User: The target is a Zn-ribbon domain-containing OB-fold protein from Bacillaceae, possibly just one domain of it.

Target sequence: MAVDSQISRPIPDIEKNKLYGPYFQGLQNNKLLVQQCNKCEHVQWPARDFCNRCHDSKLGWKEIQQSGNVYTYSVMYRAFHPWYKDRLPYAVVAVELEEGIRMLGSYFGSDVESLECGMRMKASFDKVNEDVTVLTWIKDETK

Starting binder, a minibinder of 81 residues: GNFFGNFFNVDLLQFARDLANESPDEDELDKAPRPGPGSEKPAYEILLEALKFLREIYADDEEKRRNFTKLIEIVERRLRQ

Here is the predicted structure of the unmutated complex.
């Protein structure tokens, strides 16, 4: 009998993405955080050192809604990393949220062929280890 | 600009990273992601943004930067079709 060997899930390089610290902390707390300019209140994703609208450098962070509609998706049929071999096919899904924000997350449901644009999705905060939680999308079947 | 937040979907980034490391090859790209029906252009735009992000991250690694540039050119060509 073979013991199921654990292959580590690939995780984001948080140290190379320090600007996104609050986003990753938000995921740890089951929240989606995006930047909001302190001067003009423009909400933006992805994060930058300055506001995309007024160019001010004073940016805060705002919690946004965790459900939205599929804008687009792609189905992945190849495993370049061994962690994905038992998880094919999966999808990478862009979900449209408030303020024109579109967020990308994976979908690991067994029914990828049922995905369609406009479908309702909600965030799932997948804890990978004690320090890292990643965003995925699951079907939003509650009303 | 990046409109989709592609930088933090680790599954897409790992895919794009591995694709660049194996050699920029149009045949390999054809075998990889399959956009949903009627959403092909936005799906390729998402991949393009991931590749551009990775190129910036690896700006100090000339070989990786070249590989990402080749992939970016391939994806841009497909977006024009």
């Amino acid at each position: 009998m073979a013991v199921d060997s654990q292959i580590s899930r690939p995780i984001p390089d948080i140290e190379k993405n320090k600007l996104y610290g609050p986003y990753f902390q938000g995921l740890q707390n089951n929240k989606l955080l995006v930047q909001q300019c302190n001067k003009c209140e423009h909400v933006q994703w992805p994060a930058r050192d300055f506001c995309n609208r007024c160019h001010d450098s004073k940016l805060g962070w705002k919690e946004i809604q965790q459900s939205g509609n599929v804008y687009t998706y792609s189905v992945m049929y190849r495993a370049f990393h061994p962690w994905y071999k038992d998880r094919l096919p999966y999808a990478v899904v862009a979900v449209e949220l408030e303020e024109g924000i579109r967020m990308l997350g994976s979908y690991f449901g067994s029914d990828v062929e049922s995905l369609e644009c406009g479908m309702r999705m909600k965030a799932s905060f997948d804890k990978v280890n004690e320090d890292v939680t990643v965003l995925t999308w699951i079907k939003d079947e509650t009303k | 600009g990046n409109f989709f937040g592609n930088f933090f979907n680790v599954d897409l980034l790992q895919f794009a990273r591995d694709l660049a490391n194996e050699s920029p090859d149009e045949d390999e790209l054809d075998k990889a992601p399959r956009p949903g029906p009627g959403s092909e252009k936005p799906a390729y735009e998402i991949l393009l943004e991931a590749l551009k992000f990775l190129r910036e991250i690896y700006a100090d690694d000339e070989e990786k930067r070249r590989n990402f540039t080749k992939l970016i050119e391939i994806v841009e060509r497909r977006l024009r079709q």

Where does it sit?

Model: The site spans target strands carrying T72, M76, V92, L104 and S106, a loop with R78 and F80, and the stretch from R9 to P12. The binder covers it with its opening loop, first helix, a short strand and part of its third helix. All structures and binding outcomes here are computed by a model, not measured.

User: The first step is S39Q. What does it do?

Model: Binder S39, in a loop, lies against target T72 and hydrogen-bonds to it. The mutation is predicted to weaken binding. The variant cannot be placed reliably, so the reason is a guess: glutamine may be too long for such close bonding. The starting design remains the running best.

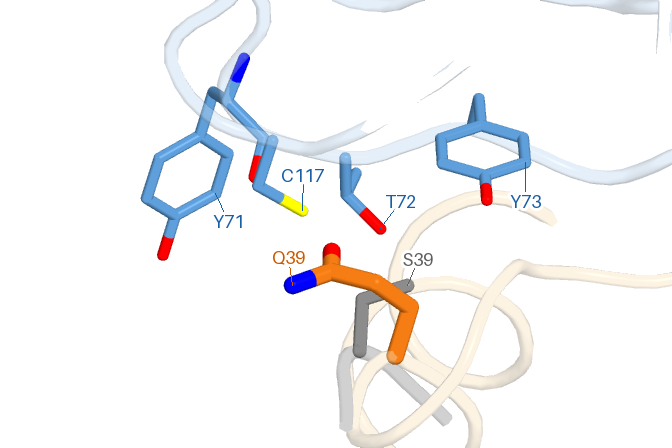
S39Q laid onto the earlier pose near target Y71, T72 and Y73, with the old side chain gray, the new one orange and target residues blue. Throughout, dashed lines are the polar contacts of just the one model drawn; the text counts only contacts that most of the models share.

User: What about N9R?

Model: Binder N9, just before the first helix, touches target V92 and L104 and hydrogen-bonds to S106. Computed binding goes down sharply, and no trustworthy pose emerges. A long, charged arginine probably cannot fit this partly hydrophobic spot, so N9 stays.

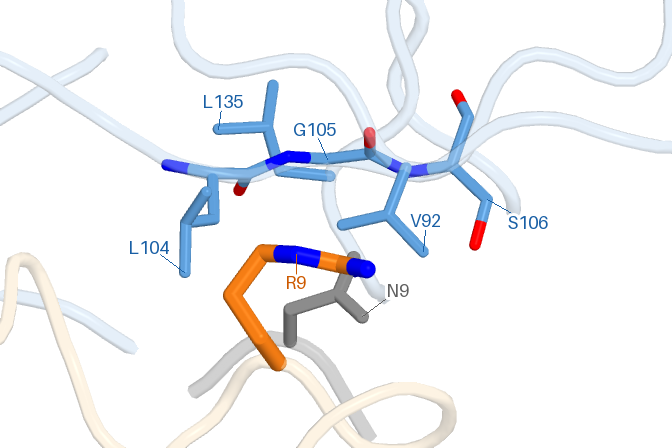
N9R beside target V92, L104 and S106.

User: And G5W?

Model: G5, in the binder's opening loop, only grazes target W45 and R102. Tryptophan underperforms in silico and leaves the pose uncertain. The loop may need glycine's flexibility or lack room for a large ring. G5 is retained.

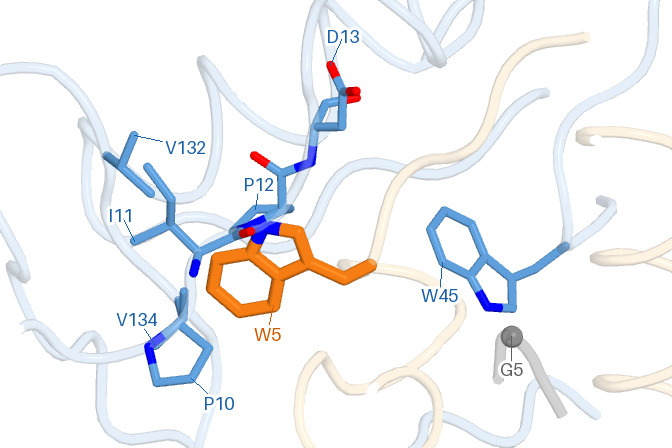
G5W laid onto the earlier pose near target I11, P12, W45 and V134.

User: How does P42A fare?

Model: P42, in the binder's third helix, rests against target T72. This mutation is expected to enhance affinity, and it joins the running best. Alanine keeps that contact, while binder A32 gains a backbone hydrogen bond to target Y77 and touches R78. Removing proline's rigid ring may let the binder settle differently, though the link to those distant gains is unclear.

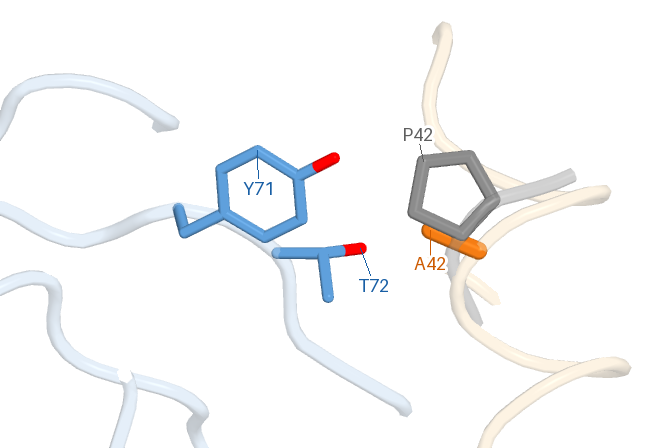
P42A next to target Y71 and T72.

User: What if Q14H and P37A come together?

Model: Q14, in the binder's first helix, contacts target P10 and H81, and the loop residue P37 brushes Y73. The pair is predicted to be harmful and is dropped. H14 adds contacts with target P12 and Y84, and A37 makes a backbone hydrogen bond to Y73, but binder A32 loses its hold on Y77 and R78. That loss may outweigh the gains, though neither mutation can be blamed individually.

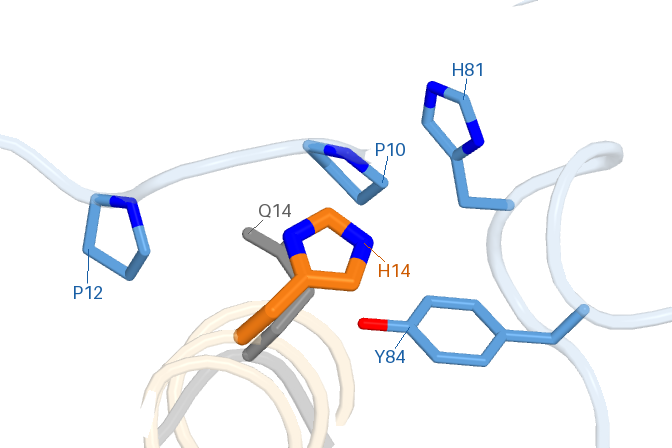
Q14H among target P10, P12, H81 and Y84.

User: And N9V with G36D?

Model: Binder N9 holds target S106, V92 and L104, while G36 forms a backbone hydrogen bond with target Y73. Together the mutations are expected to reduce affinity greatly, with no dependable pose. Valine lacks asparagine's hydrogen-bonding side chain, and aspartate may distort a loop suited to glycine. Either could be responsible, and neither is kept.

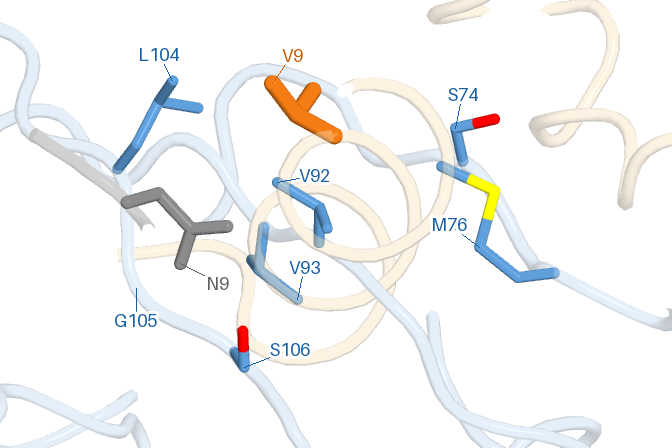
N9V laid onto the earlier pose near target V92, L104 and S106.

User: What happens with F15A?

Model: F15, in the binder's first helix, lies against target M76 and F80. Computed binding goes down, so the running best is unchanged. Alanine hardly reaches F80, binder Q14 loses target H81, and the A32 bond to Y77 disappears. Removing the ring probably leaves a hydrophobic patch poorly covered.

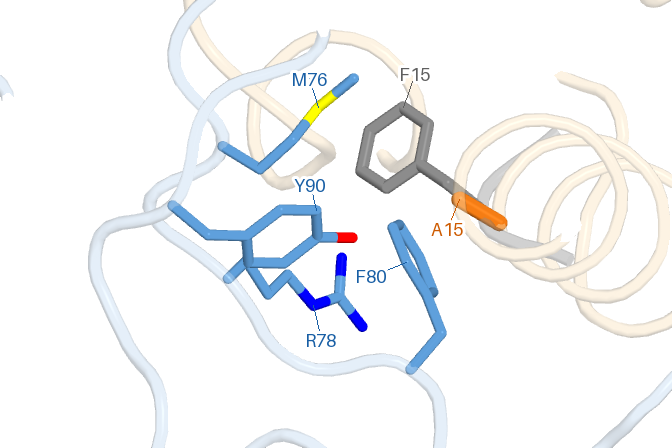
F15A facing target M76, R78, F80 and Y90.

User: Suppose F15A is paired with Q14V.

Model: In the running best, binder Q14 still touches target P10 and H81, and F15 covers M76 and F80. The pair outperforms it in silico, and both mutations are carried forward. V14 nestles against P10, P12 and Y84, A15 now reaches M76 and F80, and binder D18 gains a salt bridge with target R78.

Since F15A alone underperforms, Q14V makes the difference in this background, although it is never tried by itself. Two compact hydrophobic side chains may let the helix sit closer.

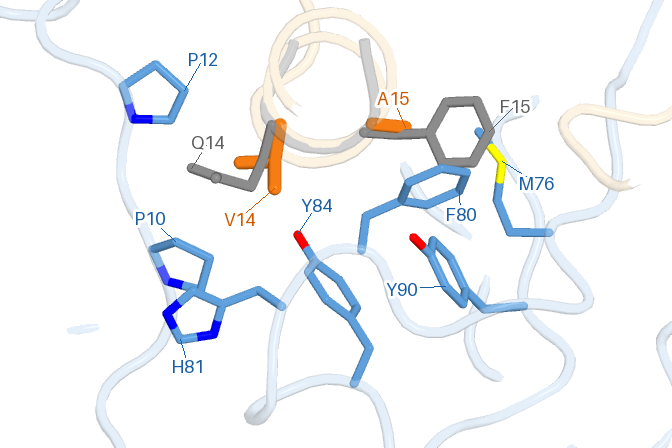
Q14V and F15A with target P10, P12, M76, F80 and Y84.

User: What does R34L do?

Model: R34, on the binder's strand, pairs its backbone with target V75 and leans on Y77. Leucine is predicted to weaken binding and is not adopted. The binder moves, leaving L34 only skimming V75, while binder L12 loses V92 and L104 and the D18 salt bridge breaks. A shorter, branched side chain may be less able to lie along Y77 and steady the strand.

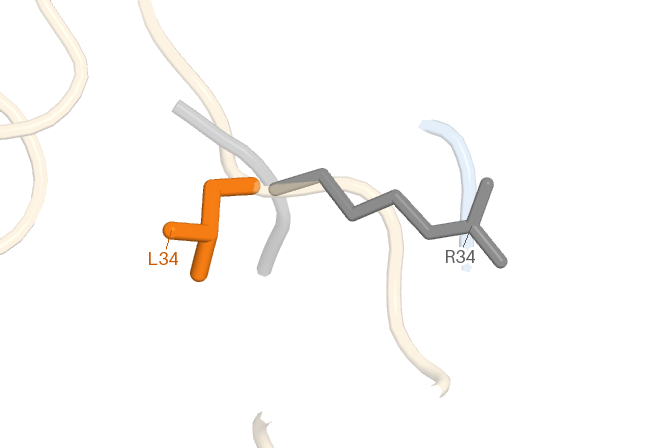
R34L with the old binder laid onto the new pose, and no target residue near enough to draw.

User: And A43V?

Model: A43, in the binder's third helix, makes a backbone hydrogen bond to target T72. Valine is expected to reduce affinity, so alanine stays. V43 touches target S74 instead, binder S39 loses part of its grip on T72, and A42 loses Y71. The added bulk plausibly nudges the helix off the target strand.

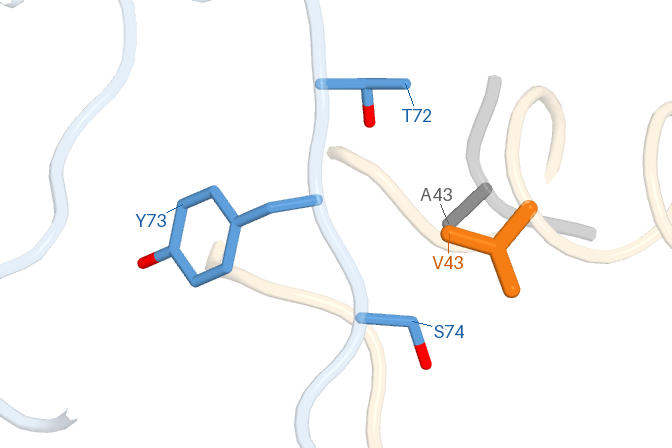
A43V beside target T72, Y73 and S74.

User: How about R34K?

Model: Binder R34 again starts out bonded to the backbone of target V75 and resting on Y77. Computed binding goes up, and K34 enters the running best. Lysine makes the same contacts, so they do not explain the gain. Taken with the leucine result, this suggests that a long, flexible, positive side chain suits the position.

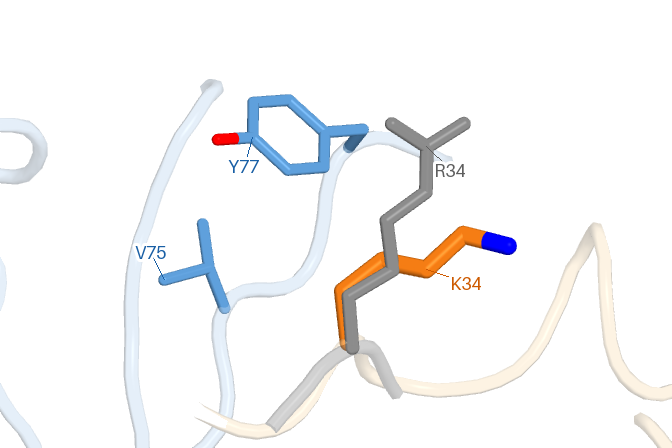
R34K alongside target V75 and Y77.

User: What is the prediction for K31E?

Model: K31, in the binder's second helix, makes only glancing contact with target R78 and F80. The mutation is predicted to be very harmful and is discarded. E31 forms a salt bridge with R78, but binder D18 loses its own, A15 leaves F80 and L12 leaves L104. The new acid may compete for R78 and unseat the first helix, so an added salt bridge need not be a net gain.

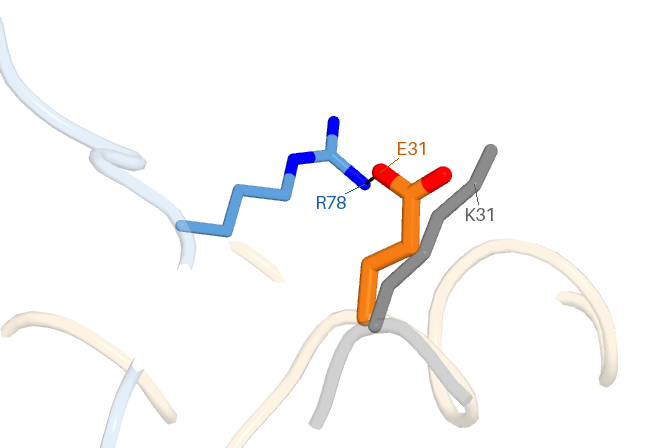
K31E near target R78.

User: And D11Y combined with K34Y?

Model: D11, in the binder's first helix, forms a salt bridge with target R9, hydrogen-bonds to Y84 and S106, and touches F108. Binder K34 holds V75 and Y77. The pair underperforms badly in silico and gives no credible pose, so both residues stay. Losing aspartate's polar network is a plausible cause, but position 34 is also sensitive, and the effects cannot be separated.

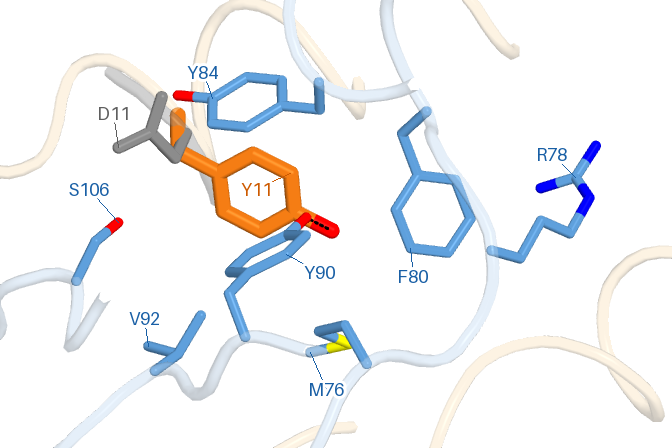
D11Y amid target F80, Y84, Y90, V92 and S106.

User: What comes of P33I?

Model: P33, on the binder's strand, contacts target M76. Isoleucine is predicted to strengthen binding and becomes part of the running best. It reaches both M76 and F80, binder A32 regains its backbone bond with Y77, and N6 hydrogen-bonds to the backbone of target L104. Isoleucine favors strands and offers more hydrophobic surface, which probably helps both pairing and packing.

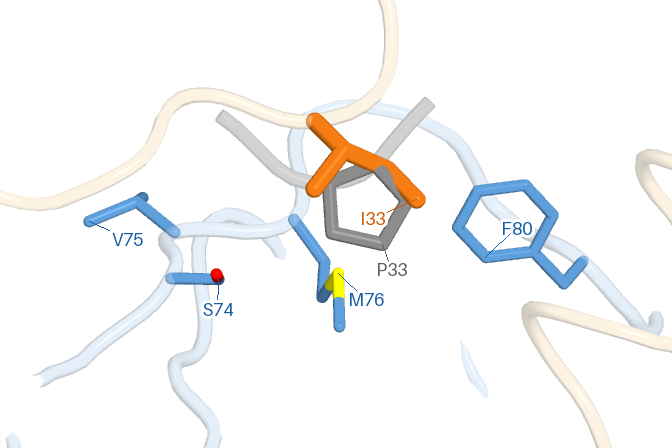
P33I with target S74, V75, M76 and F80.

User: What about N2Y together with N6A?

Model: Both lie in the binder's opening loop. N2 has no lasting target contact, while N6 touches M103 and L104 and bonds to the L104 backbone. Computed binding is about the same, and the running best stands. Y2 makes a backbone hydrogen bond to target R48, A6 nearly loses L104, and binder F7 and F8 gain aromatic contacts. The gains and losses may cancel.

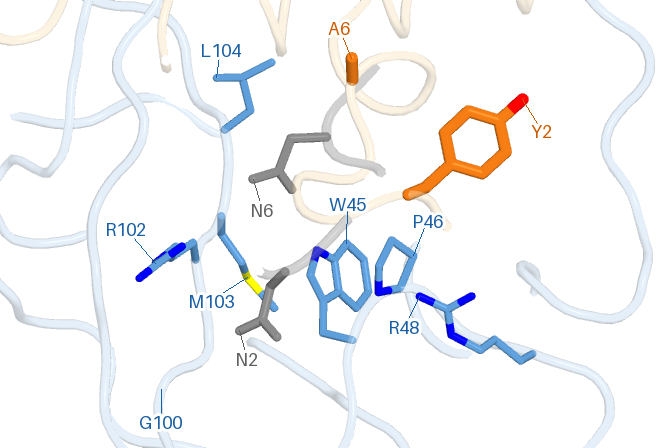
N6A and N2Y near target P46, R48, M103 and L104.

User: And L13I?

Model: L13, in the binder's first helix, lies against target P12 and I14. The swap is predicted to be harmless but brings no clear gain, so leucine remains. Isoleucine keeps P12 and loses I14, and binder N6 lets go of L104. Those contacts appear dispensable here.

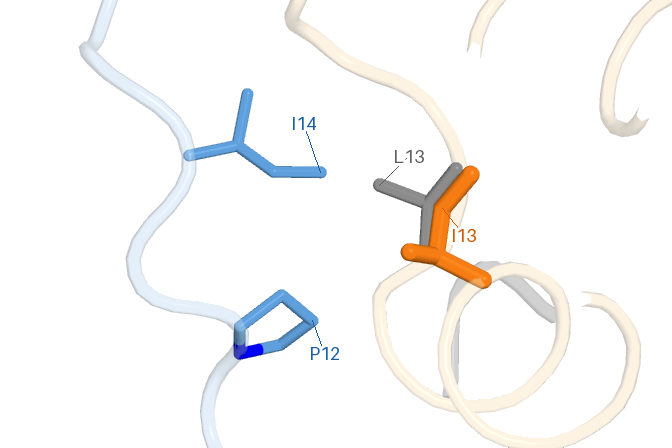
L13I next to target P12 and I14.

User: How does L19W do?

Model: L19, further along the binder's first helix, touches target F80. Tryptophan is expected to reduce affinity and is not kept. It still meets F80, as binder E22 now does, but V14 loses F80 and N6 loses L104. The larger ring may crowd F80 and shift the helix slightly.

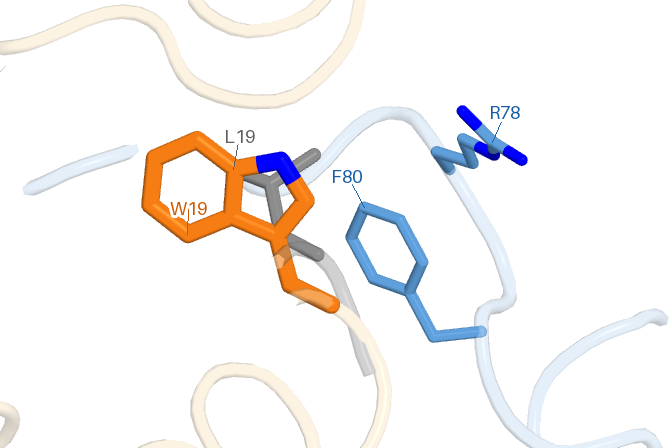
L19W beside target R78 and F80.

User: Which design is best overall?

Model: It carries Q14V, F15A, P33I, R34K and P42A. Its predicted binding is far stronger than the starting design's, and its interface is modelled with confidence.

Final sequence: GNFFGNFFNVDLLVAARDLANESPDEDELDKAIKPGPGSEKAAYEILLEALKFLREIYADDEEKRRNFTKLIEIVERRLRQ

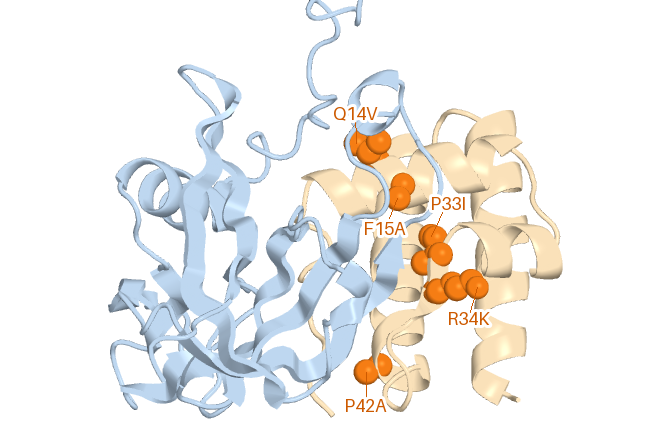
The final complex, with the target pale blue, the binder pale orange and side chains that differ from the start as orange spheres.

User: So what does this target want from a binder?

Model: The predictions favor short polar side chains at binder positions 9 and 11: N9 bonding to target S106, and D11 to R9, Y84 and S106, although D11 is never changed alone. They favor compact hydrophobic residues along the first helix, with V14 against target P10, P12 and Y84, and A15, when paired with V14, against M76 and F80. L19 also meets F80, and the acidic D18 engages R78.

Along the target strand from Y71 to M76 and on to Y77, the predictions favor backbone pairing through binder A32, K34 and G36, with a hydrophobic I33 over M76 and F80 and lysine lying on Y77. Near target T72 they prefer small residues: S39, A42 and A43.

They disfavor extra bulk at binder positions 5, 9, 19, 39 and 43, leucine at 34, alanine at 15 on its own, and a glutamate at 31 that may draw target R78 away from D18.